Side chains at the interface of an antibody Fv and L-rhamnose mutarotase

The target is L-rhamnose mutarotase from Gammaproteobacteria: MKSWALTIELRNQKAVDIYREMHVNQIPEIHAGDGALAKIGVKTMQIFFMKPNMLFMYMETIDDFIPSREFTHALTLNPKVKEFDDYVHGELLQRVFMNDGPTEWAVMDKFYQFDARPDPVQY

The starting Fv, numbered sequentially along each chain, is: VH: EVQLVQSGAEVKKPGSSVKVSCKASGYNFAYRRTHWVRQAPGQGLEWIGEIAPLLDEIKYNQKFKDRATLTVDKSTSTAYMELSSLRSEDTAVYYCARNNVRGGNRILDVWGQGTLVTVSS VL: DIQMTQSPSSVSASVGDRVTITCKASQSISDNLAWYQQKPGKSPKLLIYKVGNKMSGVPSRFSDSGSGTDFTLTISSLQPEDFATYFCQQYYSEPLTFGGGTKVEIK

In silico complex, binder last:
Amino acid sequence: MKSWALTIELRNQKAVDIYREMHVNQIPEIHAGDGALAKIGVKTMQIFFMKPNMLFMYMETIDDFIPSREFTHALTLNPKVKEFDDYVHGELLQRVFMNDGPTEWAVMDKFYQFDARPDPVQY
Amino acid sequence: EVQLVQSGAEVKKPGSSVKVSCKASGYNFAYRRTHWVRQAPGQGLEWIGEIAPLLDEIKYNQKFKDRATLTVDKSTSTAYMELSSLRSEDTAVYYCARNNVRGGNRILDVWGQGTLVTVSS
Amino acid sequence: DIQMTQSPSSVSASVGDRVTITCKASQSISDNLAWYQQKPGKSPKLLIYKVGNKMSGVPSRFSDSGSGTDFTLTISSLQPEDFATYFCQQYYSEPLTFGGGTKVEIK
Repeated sequence: MKSWALTIELRNQKAVDIYREMHVNQIPEIHAGDGALAKIGVKTMQIFFMKPNMLFMYMETIDDFIPSREFTHALTLNPKVKEFDDYVHGELLQRVFMNDGPTEWAVMDKFYQFDARPDPVQY
Repeated sequence: EVQLVQSGAEVKKPGSSVKVSCKASGYNFAYRRTHWVRQAPGQGLEWIGEIAPLLDEIKYNQKFKDRATLTVDKSTSTAYMELSSLRSEDTAVYYCARNNVRGGNRILDVWGQGTLVTVSS
Repeated sequence: DIQMTQSPSSVSASVGDRVTITCKASQSISDNLAWYQQKPGKSPKLLIYKVGNKMSGVPSRFSDSGSGTDFTLTISSLQPEDFATYFCQQYYSEPLTFGGGTKVEIK
């Protein structure tokens, strides 16, 4: 199992409002237990908001997971997934300034792990 | 199939108003900006403005700002352009067009068939 | 407003000819340029945007080049279906503006 942290910006306050509403009113093609996220190997995902416009994503995935490959693959699974993704990246989200990577979300470098669970997971 | 279907041709007197409709099908209308562009007979293309349904964002070419009104009805996937205080130089074909998937690239990937508006006495 | 000046205003050409259309912006627009084809009685059709990004179904004989202020659309071997008017459009700043058009006619 791998863990990931990613960051991106929302373009303005209206984008913040819309983006949050879209995740409250989840579509099953993306968010159901058999939706696109699960199909590409995402086990869990949390998105955090820091005012005024920053998003941080934490996710845990299968071992054979490459964000650029898997996020691209998700777009082929259902037209509604592609519509959702095109809209959020086309109108609401923008890359953080220093992101020159292959994904719109900047993949962050993990450099520390602490796990006090009885059966610790090495990510 | 992605389509934009516009209302029929109109003949108007100077000083009146016209409202052109543009019904979208085959895509999520609320997610895409709709542009309005006109073409006078034998002339080039002139951008009137654009509307983003979910963002509630409307942008006008300043030339038209006082006379043009862009609206949408999301429930019917229809965009509207109203032009008031019509003059003979407003005689043109009026097009609606869909913005490409990327909002920052304001380019028009699908066009309606056009609506001829003729302004004459 | 950014003015877009197209030249020539018309071209008479034969099938198989190379046709070059020029579009000049009144200030730098980086690569934020699109090309449209319009046949008589029809709405415009988007061909190419952001220099080199061809729309699906656009034949390989269509290409463009340029950056900043000077842009070119080239049809390498003109076909009967290419007789049309071509427009450039900048999307660098508002208002969006179009070139005056170049009519490509049969000789």

All structures here are predicted, and every statement about binding is computed from them rather than measured.

We begin with VH Arg33Ile in CDR-H1, where the arginine forms a salt bridge with target Glu91. Predicted affinity decreases sharply, and the starting design remains the parent, the best design so far on which each step builds. The variant cannot be placed reliably on the target. Isoleucine is short and uncharged, so losing the charge pair is the likely cause.

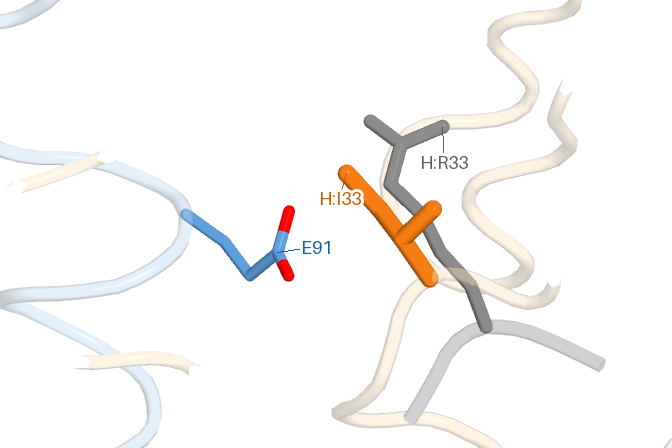
VH Arg33Ile is shown near target Glu91, with the old side chain gray, the new one orange and the target residue blue. Dashes in these pictures mark polar contacts in a single prediction; the text goes by what most predictions agree on, which may be fewer bonds.

The next change, VH Asn105Lys, replaces a CDR-H3 residue with no consistent target contact. The variant comes out ahead in the prediction and becomes the parent. The lysine finds no regular partner either, so the contacts do not explain the gain.

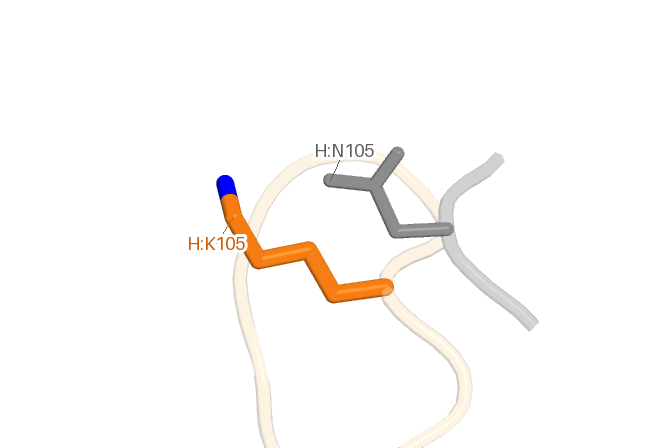
VH Asn105Lys is shown with no target residue close enough to draw.

In the same loop, VH Arg102Tyr replaces an arginine that lies against target Asp86 and forms a salt bridge with it. Computed binding goes down, and the arginine stays. No dependable binding pose emerges, plausibly because a neutral ring cannot balance the aspartate's charge.

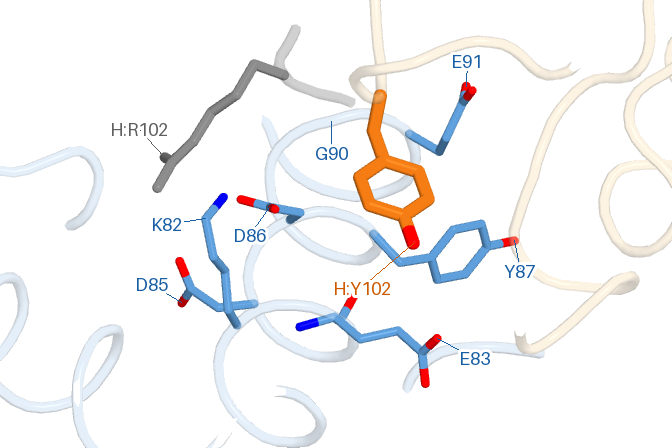
VH Arg102Tyr is laid onto the parent's pose among target Lys82, Glu83, Asp85, Asp86, Tyr87, Gly90 and Glu91.

VH Tyr31Met exchanges a CDR-H1 ring that rests against target Met22, Glu83 and Tyr87. The modelled interface deteriorates, so the change is dropped. Of those partners, methionine keeps only Tyr87. VH Asn28 also loses its backbone hydrogen bond to target Glu83, and VH Leu54 parts from target Tyr87. The flexible side chain may seat this region less firmly.

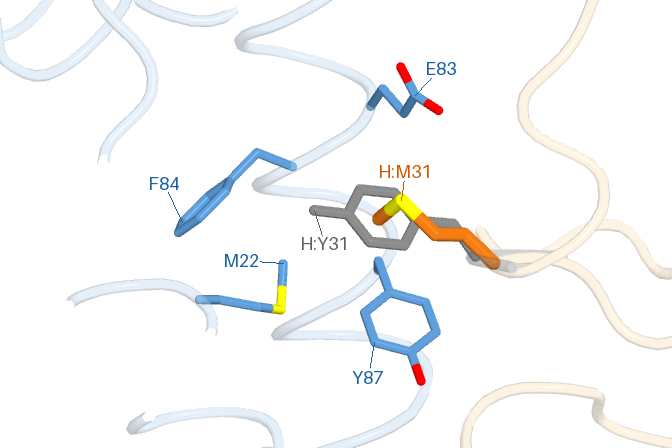
VH Tyr31Met is shown with target Met22, Glu83, Phe84 and Tyr87.

Next door, VH Arg32Phe replaces an arginine with no lasting hold on the target. This change is expected to enhance affinity and is carried forward. The new ring lies against target Glu83, probably covering the nonpolar stem of that side chain. Nearby contacts rearrange: VH Tyr31 gains target Phe84, VH Asn100 gains target Asp86, and VH Val101 shifts from target Asp86 to Gly90. Packing is lost between VH Arg33 and target Glu91, and between VH Leu55 and target Lys14.

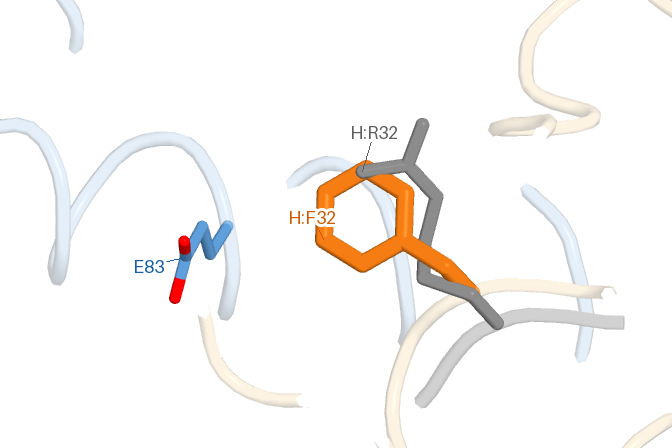
VH Arg32Phe is shown beside target Glu83.

VH Arg102Tyr is now tried on this parent, where the arginine forms salt bridges with target Asp85 and Asp86 and presses against Asp86, His89 and Gly90. The variant comes out far behind in the prediction and is discarded. Tyrosine touches only target Asp86, which VH Asn100 no longer reaches, while VH Val101 slips from target Gly90 and Glu91 back to Asp86. The adjacent aspartates appear to need a positive partner to hold CDR-H3 in place.

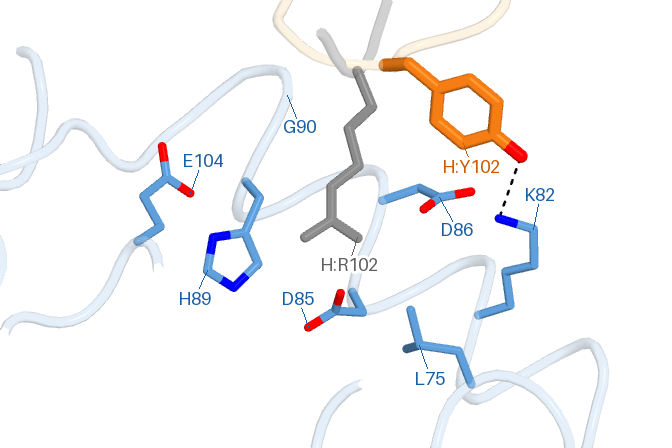
VH Arg102Tyr is shown with target Leu75, Lys82, Asp85, Asp86, His89, Gly90 and Glu104.

The following step combines VH Asn28Thr in CDR-H1 with VL Glu94Tyr in CDR-L3. The asparagine makes a backbone hydrogen bond to target Glu83, and the VL glutamate has no settled contact. Predicted affinity increases, and both changes enter the parent. Threonine, which carries a hydroxyl, keeps the backbone bond and adds a hydrogen bond to the same residue, while the tyrosine remains unengaged. The added bond may help, as may removing negative charge from a binder facing an acidic site, but the effects cannot be separated.

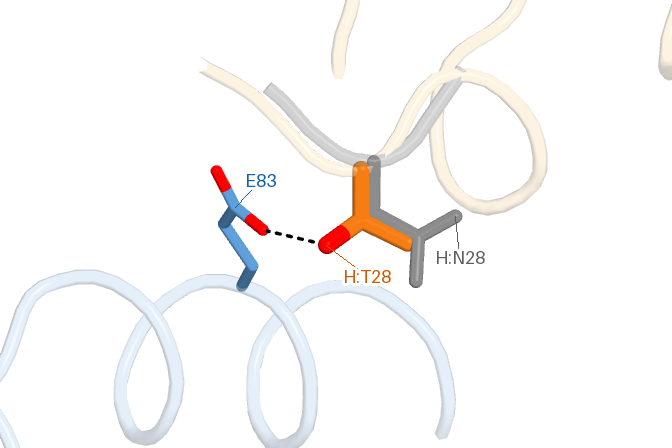
VH Asn28Thr is shown next to target Glu83.

VH Tyr31Asn and VH Arg102Asn also come as a pair. The tyrosine contacts target Met22, Glu83, Phe84 and Tyr87, and the arginine pairs with target Asp85 and Asp86 and touches His89. Computed binding goes down steeply, leaving the parent in place. The variant's position on the target is uncertain. Small, neutral asparagines give up both nonpolar bulk and positive charge, and either loss could be responsible.

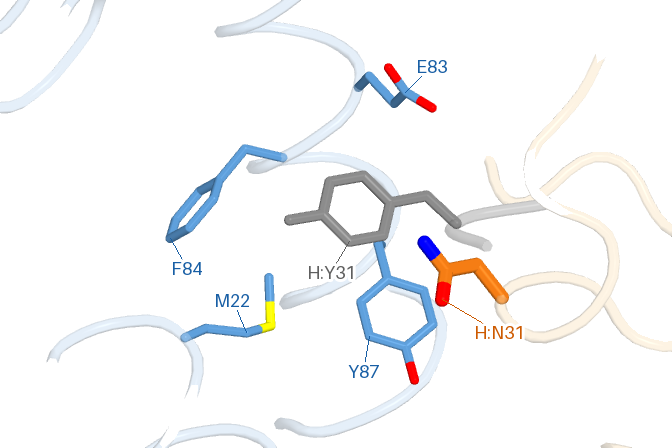
VH Tyr31Asn is shown among target Met22, Glu83, Phe84 and Tyr87.

VH Phe32Arg puts the original residue back in place of the ring lying on target Glu83. The reversal is expected to reduce affinity, so phenylalanine is retained. Arginine again finds no stable partner, and VH Asn100, Val101 and Arg102 lose their packing with target Asp86, Glu91 and His89, respectively. This suggests that a ring in CDR-H1 also helps position CDR-H3.

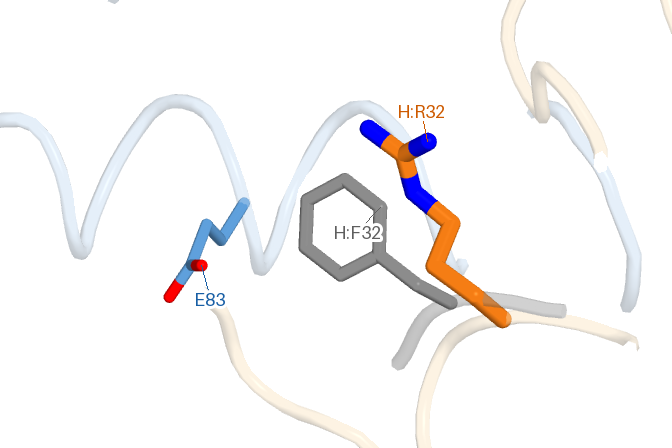
VH Phe32Arg is shown with target Glu83.

In CDR-H2, VH Asp56Gly replaces an aspartate that forms a salt bridge with target Lys14. Predicted affinity is essentially unchanged, and the parent stands. Glycine only grazes the lysine. The bridge may be worth little because pairing charges scarcely repays the cost of taking them out of water.

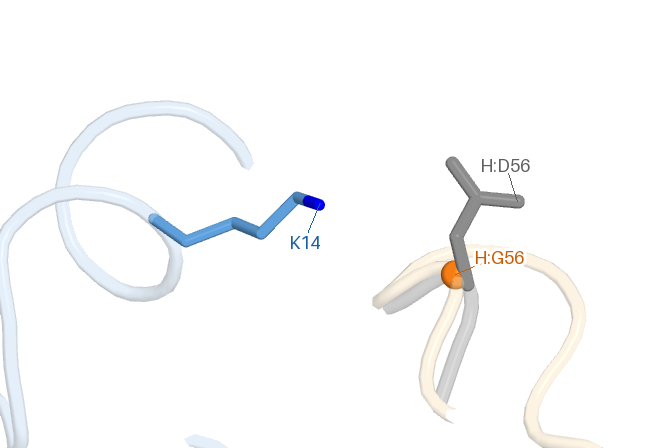
VH Asp56Gly is shown near target Lys14.

VH Phe32Tyr adds a hydroxyl to the ring that contacts target Glu83. Computed binding stays about level, and the change is not adopted. Tyrosine preserves the packing and adds a hydrogen bond to that glutamate, so the shared ring seems to be what matters.

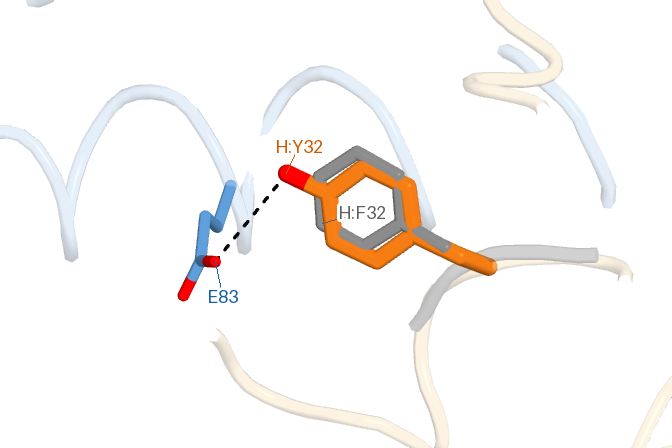
VH Phe32Tyr is shown against target Glu83.

Another step joins VH Tyr31Phe with VH Asn100Ser in CDR-H3. The tyrosine sits against target Met22, Glu83, Phe84 and Tyr87, and the asparagine against target Asp86. The modelled interface deteriorates markedly, and neither change is kept. Phenylalanine holds all of the tyrosine's partners, but serine disengages. VH Val101 moves from target Gly90 and Glu91 to Asp86, and VH Arg102 loses its bridge to target Asp85. The pattern points toward the serine, although this step does not isolate it.

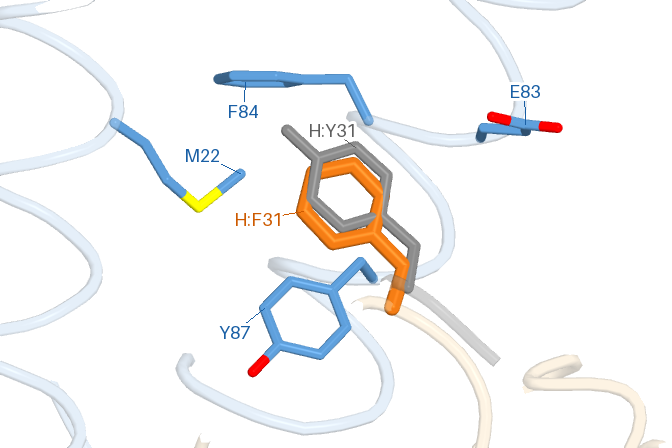
VH Tyr31Phe is shown beside target Met22, Glu83, Phe84 and Tyr87.

VH Asn100Lys changes only the asparagine that leans on target Asp86. Predicted affinity decreases, so the asparagine remains. Despite its complementary charge, lysine makes no persistent contact. VH Val101 again trades target Gly90 and Glu91 for Asp86, and VH Tyr31 loses target Phe84. Fit probably matters more than charge at this position.

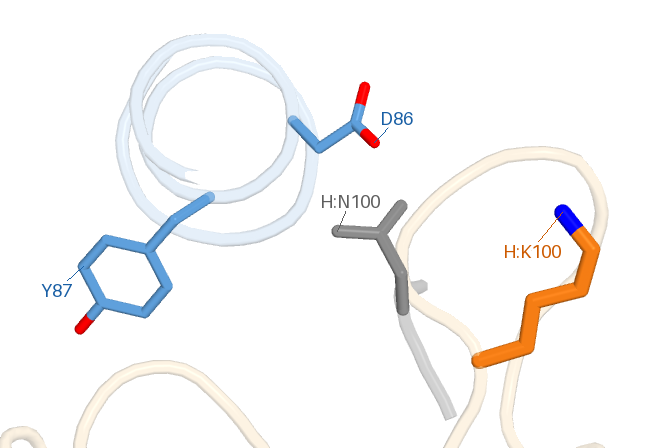
VH Asn100Lys is shown with target Asp86 and Tyr87.

VH Tyr31Leu is tried together with VH Ile107Val. The tyrosine touches target Met22, Glu83, Phe84 and Tyr87, whereas the CDR-H3 isoleucine has no regular target partner. The modelled interface improves, and both changes are kept. Leucine contacts just target Glu83 and Tyr87, and valine stays unengaged. An aromatic ring is evidently dispensable here. Branched leucine retains the Glu83 contact that methionine loses, but the contacts do not explain the gain over tyrosine, and neither change can be credited alone.

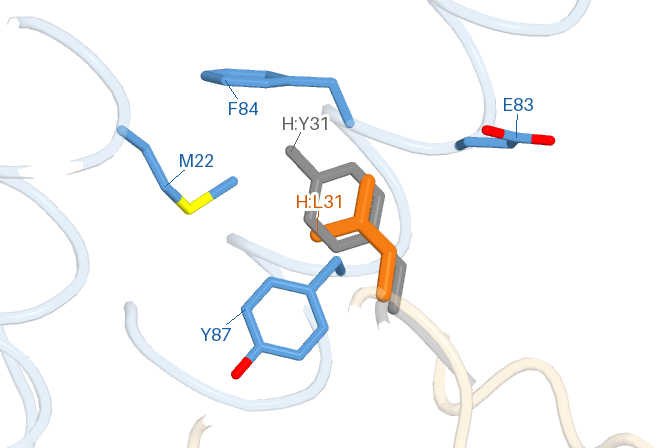
VH Tyr31Leu is shown near target Met22, Glu83, Phe84 and Tyr87.

The best design overall carries VH Asn28Thr, Tyr31Leu, Arg32Phe, Asn105Lys and Ile107Val, plus VL Glu94Tyr. It comes out far ahead of the start in the prediction, with a confidently modelled interface. Its sequence is: VH: EVQLVQSGAEVKKPGSSVKVSCKASGYTFALFRTHWVRQAPGQGLEWIGEIAPLLDEIKYNQKFKDRATLTVDKSTSTAYMELSSLRSEDTAVYYCARNNVRGGKRVLDVWGQGTLVTVSS VL: DIQMTQSPSSVSASVGDRVTITCKASQSISDNLAWYQQKPGKSPKLLIYKVGNKMSGVPSRFSDSGSGTDFTLTISSLQPEDFATYFCQQYYSYPLTFGGGTKVEIK

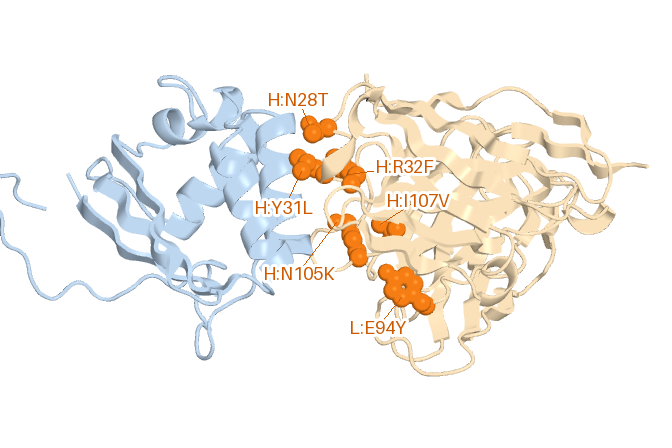
The final complex is shown with the target pale blue, the binder pale orange and the side chains that differ from the start as orange spheres.

The predictions favor a binder that meets this acidic, helical surface with well-placed arginines: VH Arg33 for target Glu91, and VH Arg102 for target Asp85 and Asp86. They also favor an aromatic ring at VH position 32 over target Glu83, and asparagine at VH position 100 against target Asp86. VH position 31 appears to need a side chain that covers target Glu83 and Tyr87, as leucine and tyrosine do. Threonine at VH position 28 seems to suit target Glu83, although it is tested only in a pair, as is the leucine. VH Leu54, Leu55 and Val101 supply nonpolar packing around target Ile18, Tyr87, Gly90 and Glu91, but are never varied.

The predictions argue against neutral replacements for either arginine, and against VH Met31, Arg32, Lys100 and probably Ser100. They are largely indifferent to the salt bridge with target Lys14, and they give no support to adding positive charge merely because an acidic residue is near.